The starting design is a nanobody modelled against an ArsR/SmtB family transcription factor from Actinomycetes.

Target: MDRSTAKIFEALGDPVRRFILELVAADEQPAGAVVAAVQQRAPISQPGVSQQRKVLRGAGLVSVRAEGPRRLVARDPPGVDAARA

Starting design: QVQLQESGGGLVQAGGSLRLSCAASGRTSSIYKMGWFRQAPGKEREFVAAILWRYGYTKYVDSVKGRFTISRDNSKNTVYLEMNSLKPEDTAVYYCGATVRITGRSSFNRGYDYWGQGTQVTVSS

Numbering is sequential along each chain. The nanobody's CDR1 meets a target helix at A33, CDR2 covers target P30, G32 and the strand residues R70 and L72, and CDR3 reaches from loop residue D27 to helical A37 and Q40. All structures and binding outcomes here are computed, not measured. Substitutions are always in the binder, and each design is made from and compared with the running best.

Problem: Binder Y32 (CDR1) hydrogen-bonds to target Q29 and rests on A33, while F108 (CDR3) lies against target D27. Is Y32->Q/F108->Q predicted to be the better binder?

Solution: No, predicted worse. The model cannot place it reliably, perhaps because two packing rings are lost.

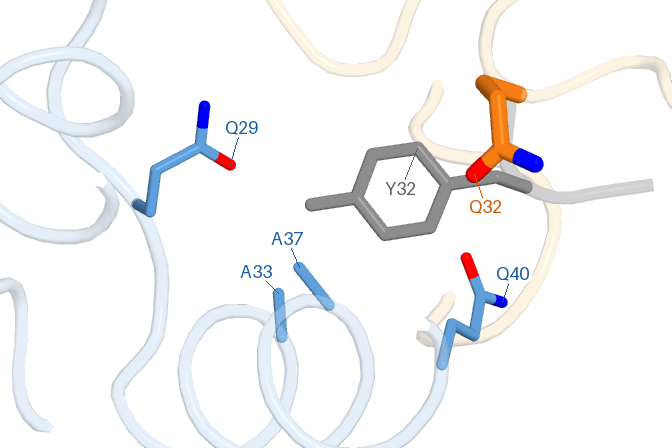
Y32->Q near target Q29 and A33, with the old side chain gray, the new one orange and target residues blue. Each close-up shows one of several predicted models, with close polar atoms joined by dashes; a bond that most other predictions lack is treated as absent in the text.

Problem: In CDR3, T103 grazes target F19, L23 and R41, and S107 grazes A26 and D27. Keep T103->F/S107->Y, cut it, or stay indifferent?

Solution: Cut; predicted binding worsens. No dependable pose emerges, and such slight original contacts do not explain why.

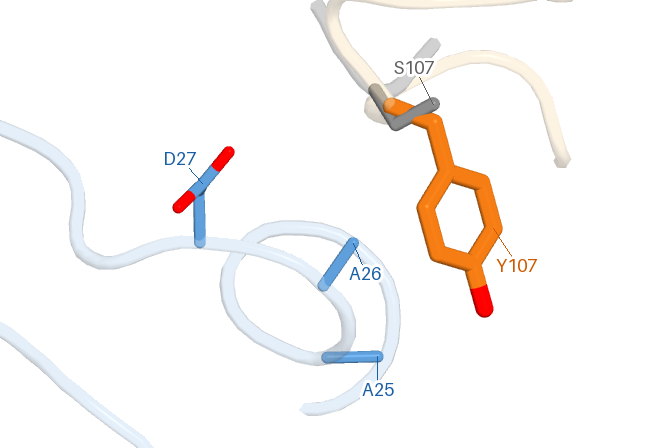
S107->Y near target A26 and D27.

Problem: Y55 (CDR2) covers target G32 and A33 and hydrogen-bonds to the G32 backbone. How does Y55->M/S107->D look for binding?

Solution: Poor; modelled binding deteriorates, and the pose is uncertain. Methionine lacks a flat ring, and aspartate may repel target D27.

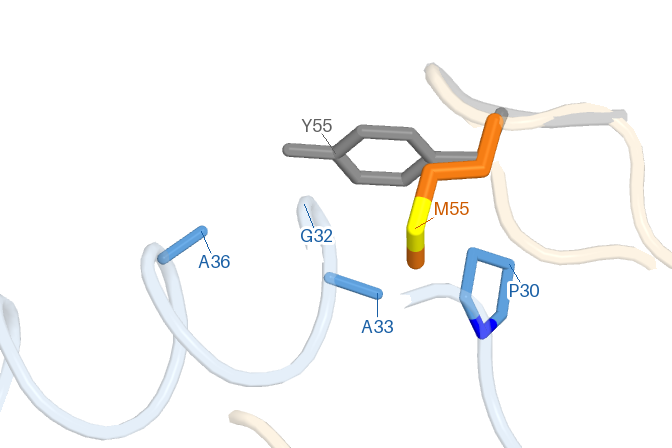
Y55->M, overlaid on the earlier pose, near target G32 and A33.

Problem: In CDR2, L52 touches target P30, and Y57 touches P30, R70 and L72. What does L52->N/Y57->F do to complex formation?

Solution: It is predicted to be disfavoured, with no settled pose. Polar asparagine may suit the proline poorly, though the lost tyrosine hydroxyl could also matter.

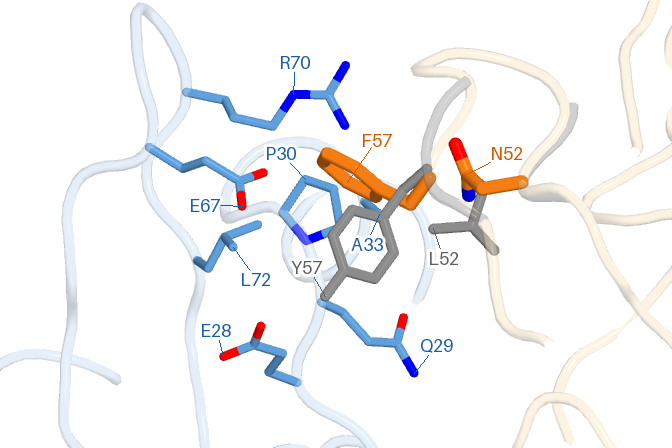
L52->N/Y57->F, overlaid on the earlier pose, near target P30, R70 and L72.

Problem: Y55->F removes only the hydroxyl from the ring that covers target G32 and A33. Is this variant predicted to bind better?

Solution: Yes, predicted better, and it becomes the running best. F55 loses the bond to G32, keeps a backbone bond to target R70 and adds packing on A36. This glycine and alanine surface seems to favour a nonpolar ring.

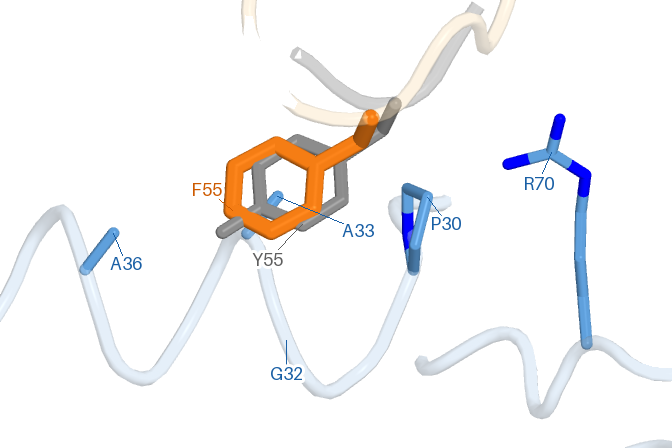
Y55->F near target G32, A33 and A36.

Problem: K59 (CDR2) forms a salt bridge with target D27, and I102 (CDR3) sits against A37 and Q40. What is the call on K59->R/I102->L?

Solution: Cut; computed binding worsens and the placement is unreliable. Charge and hydrophobicity are preserved, so shape may matter at either site.

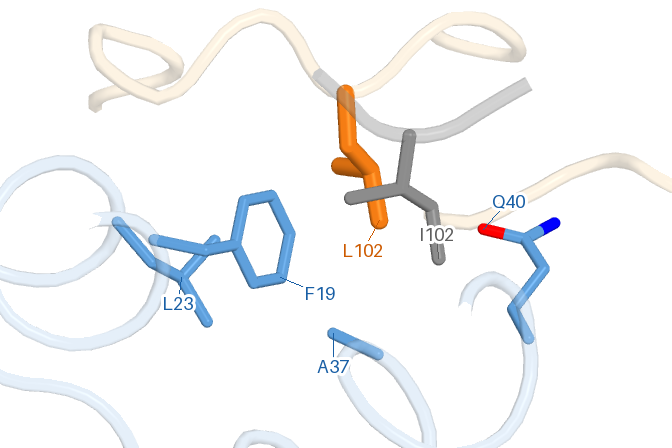
I102->L near target A37 and Q40.

Problem: F55 covers target G32, A33 and A36, while S106 (CDR3) just brushes Q29. How does F55->L/S106->A look?

Solution: Very poor; predicted binding falls sharply, without a trustworthy pose. Leucine may cover the helix less well than a ring, though its effect is not isolated.

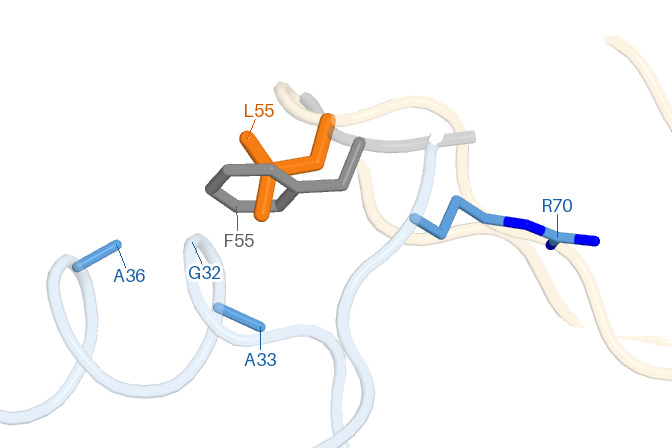
F55->L near target G32, A33 and A36.

Problem: L52 rests on target P30, and F55 on the neighbouring helix. How does L52->N/F55->Y affect complex formation?

Solution: It is predicted to be strongly disfavoured, with no clear pose. This undoes the gain at 55 and again puts a polar group where leucine met proline.

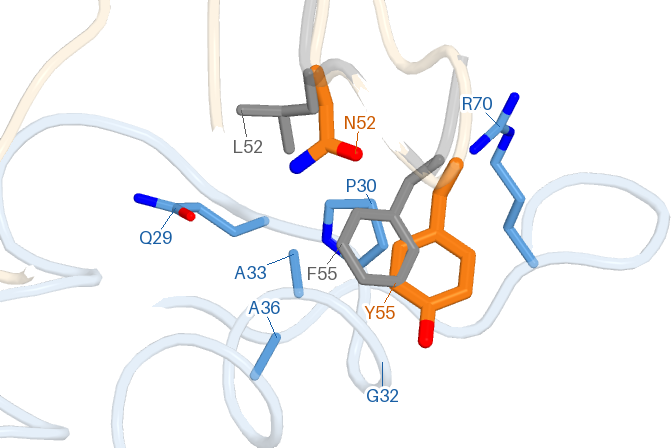
L52->N/F55->Y, overlaid on the earlier pose, near target P30 and A33.

Problem: Y57 spans target P30, R70 and L72, and K59 pairs with D27. Is Y57->L/K59->Y predicted to be the better binder?

Solution: No, predicted far worse, and its position is unresolved. Losing the broad ring, the salt bridge or both could account for it.

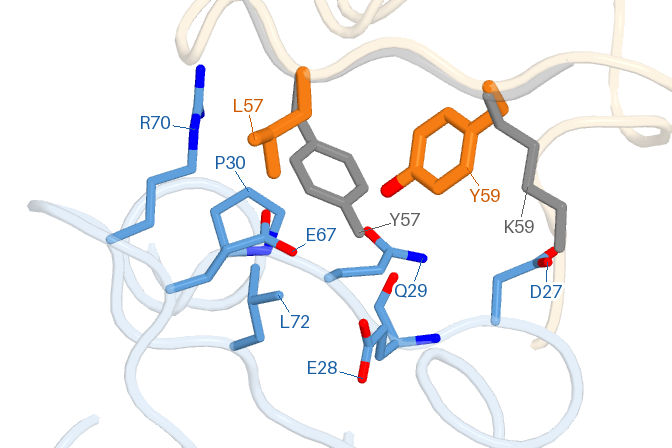
Y57->L/K59->Y, overlaid on the earlier pose, near target D27, P30 and R70.

Problem: Y57 lies against target P30, R70 and L72, while T103 skims F19, L23 and R41. Keep or cut Y57->R/T103->I?

Solution: Cut; predicted binding worsens greatly, and no firm pose is found. Arginine beside target R70 may bring charge repulsion.

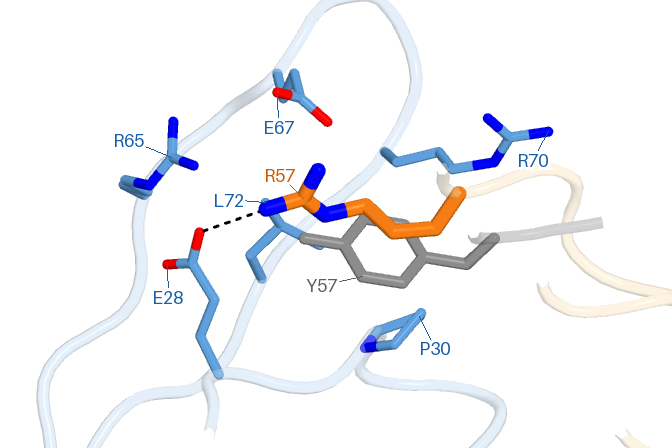
Y57->R near target P30, R70 and L72.

Problem: Y32 now hydrogen-bonds to target Q29 and the A33 backbone, and leans on A37. How does Y32->P look?

Solution: Very poor; modelled binding deteriorates steeply, leaving the pose in doubt. Proline cannot supply those side-chain bonds and may distort CDR1.

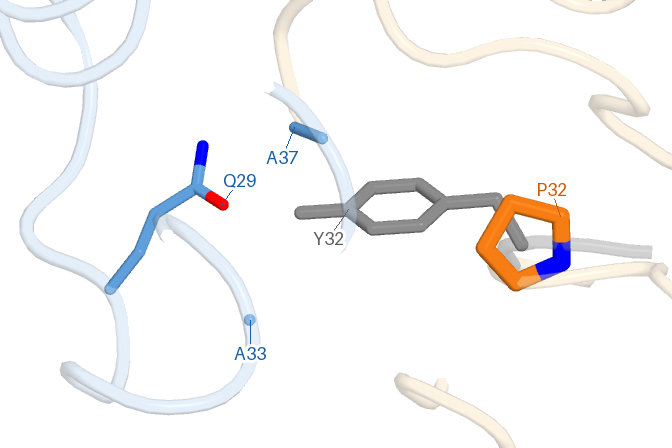
Y32->P, overlaid on the earlier pose, near target Q29, A33 and A37.

Problem: T103 is marginal to the interface, whereas F108 presses on target D27 and bonds to it through the backbone. What does T103->L/F108->K do to complex formation?

Solution: It is predicted to be heavily disfavoured, with no reliable placement. Lysine could in principle pair with D27, but the ring's packing may be worth more.

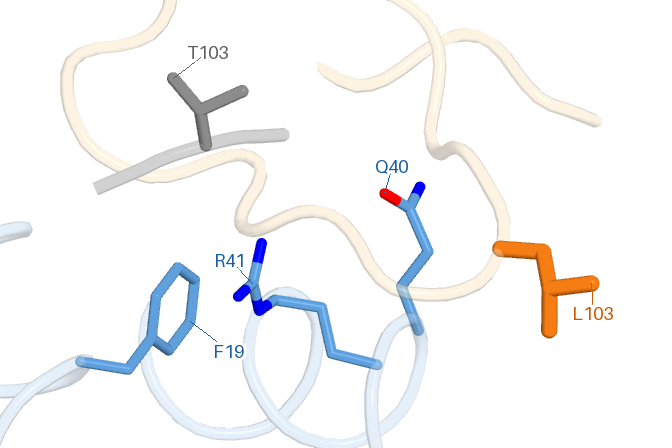
T103->L, overlaid on the earlier pose, near target F19 and R41.

Problem: Y32 contacts target Q29, A33 and A37, and R101 (CDR3) scarcely reaches Q40. Is Y32->W/R101->N predicted to bind better?

Solution: Yes, predicted better, and both substitutions enter the running best. W32 gives up tyrosine's hydrogen bonds and covers target A33, A36 and A37, while N101 makes no lasting contact. Binder F108 gains packing on Q29, and V100 and I102 lose their backbone bonds to Q40. The wider ring on the alanines is a plausible but unproven cause.

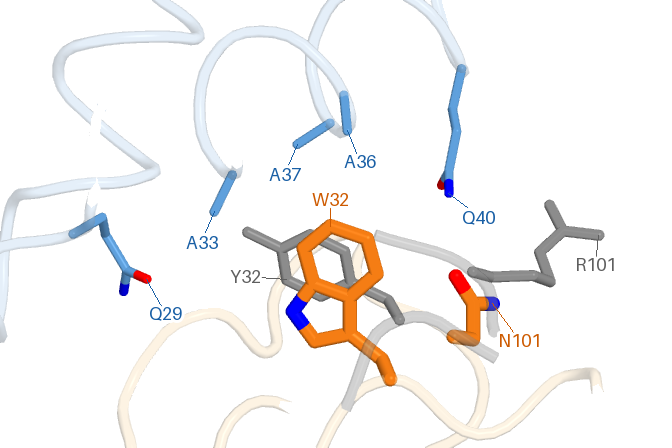
Y32->W/R101->N near target A33, A36, A37 and Q40.

Problem: F55 covers the target helix, and Y57 now hydrogen-bonds to target E28 besides touching P30, R70 and L72. What is the call on F55->Y/Y57->R?

Solution: Cut; computed binding is much worse and the pose uncertain. The less favoured hydroxyl returns at 55, and arginine may again repel target R70.

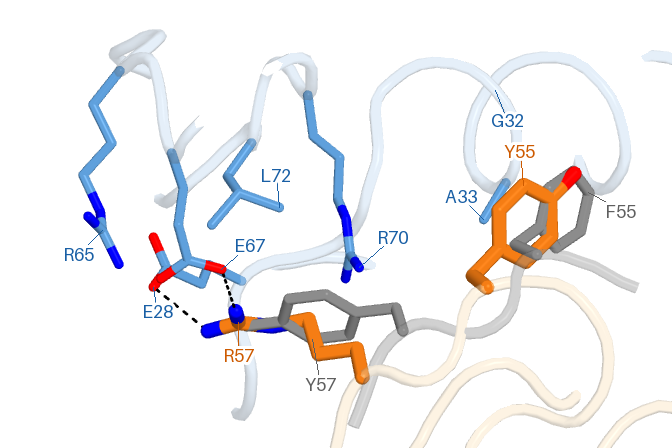
F55->Y/Y57->R near target E28, G32 and R70.

Problem: Y57 links target E28, P30, R70 and L72, while I102 touches A37. How does Y57->S/I102->L look?

Solution: Poor; predicted binding deteriorates. S57 keeps P30 and hydrogen-bonds to R70 but loses E28 and L72, suggesting serine is too small. L102 still touches A37. Binder K59 gains packing on D27, while F108 loses Q29.

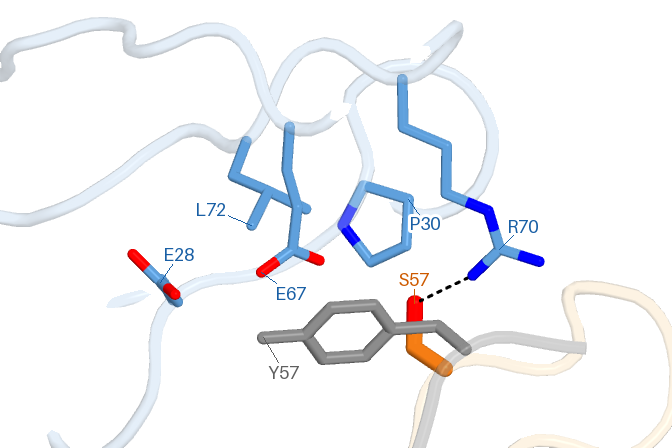
Y57->S near target E28, P30, R70 and L72.

Problem: T103 grazes target R41, and S106 now touches L23 and hydrogen-bonds to its backbone and to Q29. How does T103->E/S106->L affect complex formation?

Solution: It is predicted to be favoured, and both join the running best. L106 packs against target L23 and Q29 and bonds to both through its backbone, while E103 has no persistent contact. The added nonpolar packing probably helps, though the pair is not separated.

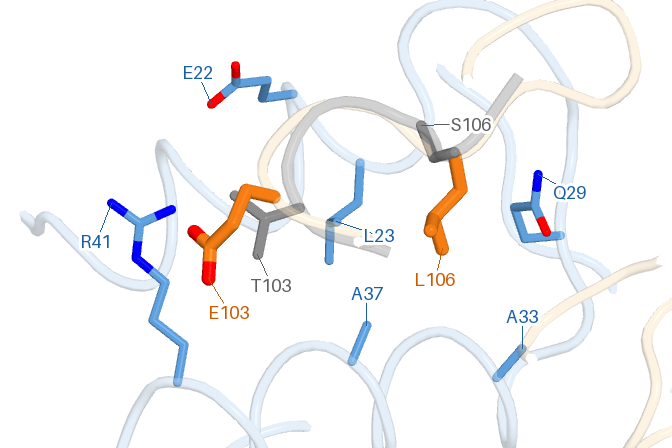
T103->E/S106->L near target L23, Q29 and R41.

Problem: F55 now rests on target G32 and A33, and R105 (CDR3) on A25. Is F55->W/R105->H predicted to be the better binder?

Solution: Yes, predicted better, and both pass into the running best. W55 extends to target A36, H105 only brushes E22 and L23, and binder L106 gains A37. Fuller coverage of the helix may explain the gain, but either substitution could contribute.

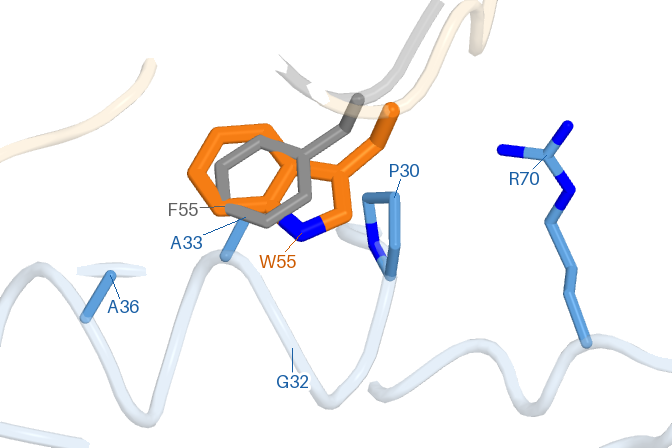
F55->W near target G32, A33 and A36.

Problem: W55 covers target G32, A33 and A36, and L106 nestles among L23, Q29 and A37. Keep or cut W55->I/L106->F?

Solution: Cut; predicted binding worsens markedly. I55 trades A36 for P30. F106 turns toward F19 and E22, losing its packing on Q29 and A37 and the backbone bond to L23. The Y57 bond to target E28 and the K59 salt bridge also disappear, suggesting that the new shapes shift the interface.

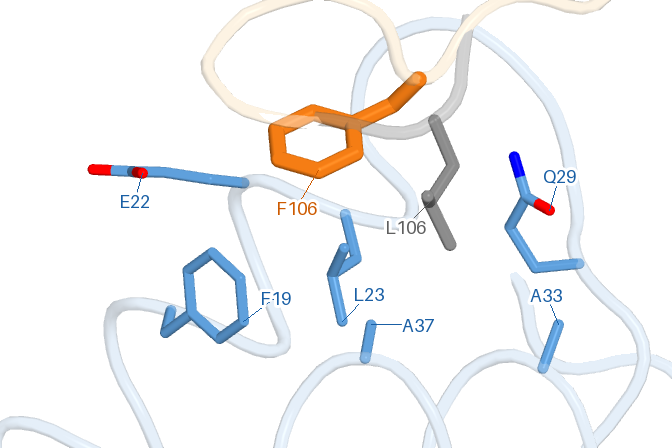
L106->F near target F19, E22, L23 and Q29.

Problem: W55 lies on the target helix, and Y57 spans E28, P30, R70 and L72. How does W55->V/Y57->E look?

Solution: Very poor; modelled binding drops heavily, with no convincing pose. Two broad rings are lost, and glutamate may repel target E28.

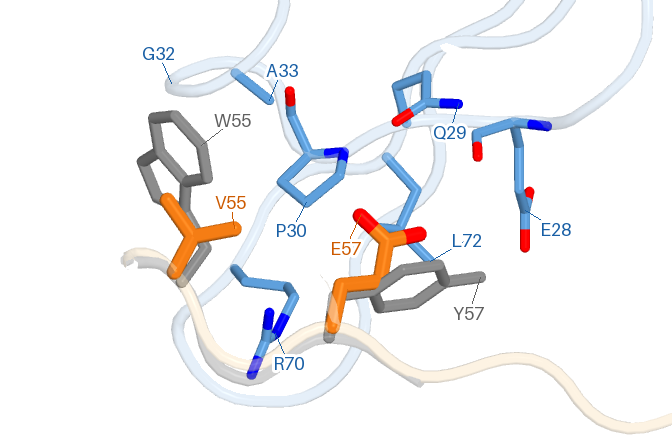
W55->V/Y57->E, overlaid on the earlier pose, near target E28, A33 and R70.

The best design overall carries Y32->W/Y55->W/R101->N/T103->E/R105->H/S106->L. It is predicted to bind far better than the start, with a confidently modelled interface.

Final design: QVQLQESGGGLVQAGGSLRLSCAASGRTSSIWKMGWFRQAPGKEREFVAAILWRWGYTKYVDSVKGRFTISRDNSKNTVYLEMNSLKPEDTAVYYCGATVNIEGHLSFNRGYDYWGQGTQVTVSS

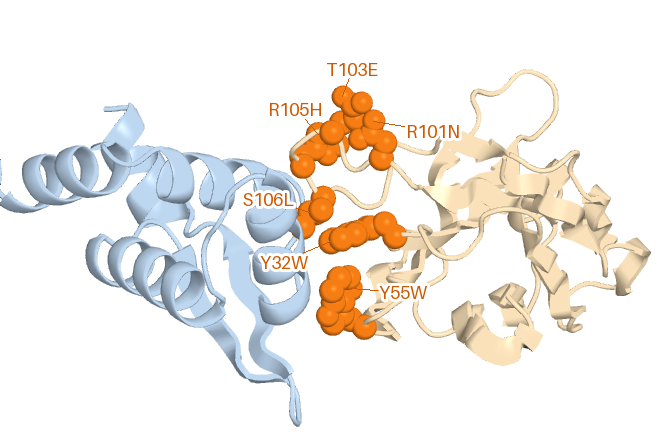
The whole final complex, target pale blue and binder pale orange, with side chains that differ from the start as orange spheres.

For this target, the predictions favour large rings at binder positions 32 and 55, ideally tryptophans, over the small helical residues G32, A33, A36 and A37. They favour leucine at 106 against target L23, Q29 and A37, with I102 also on A37. They also favour retaining L52 on target P30, Y57 across E28, P30, R70 and L72, and K59 and F108 at D27. Binder positions 101, 103 and 105 make little direct contact.

The predictions argue against proline at 32, non-aromatic side chains at 55, small or charged ones at 57, asparagine at 52, phenylalanine at 106, and giving up the lysine at 59 or the ring at 108. Most of these preferences come from paired substitutions; only the preference for phenylalanine over tyrosine at 55 and the cost of proline at 32 are isolated.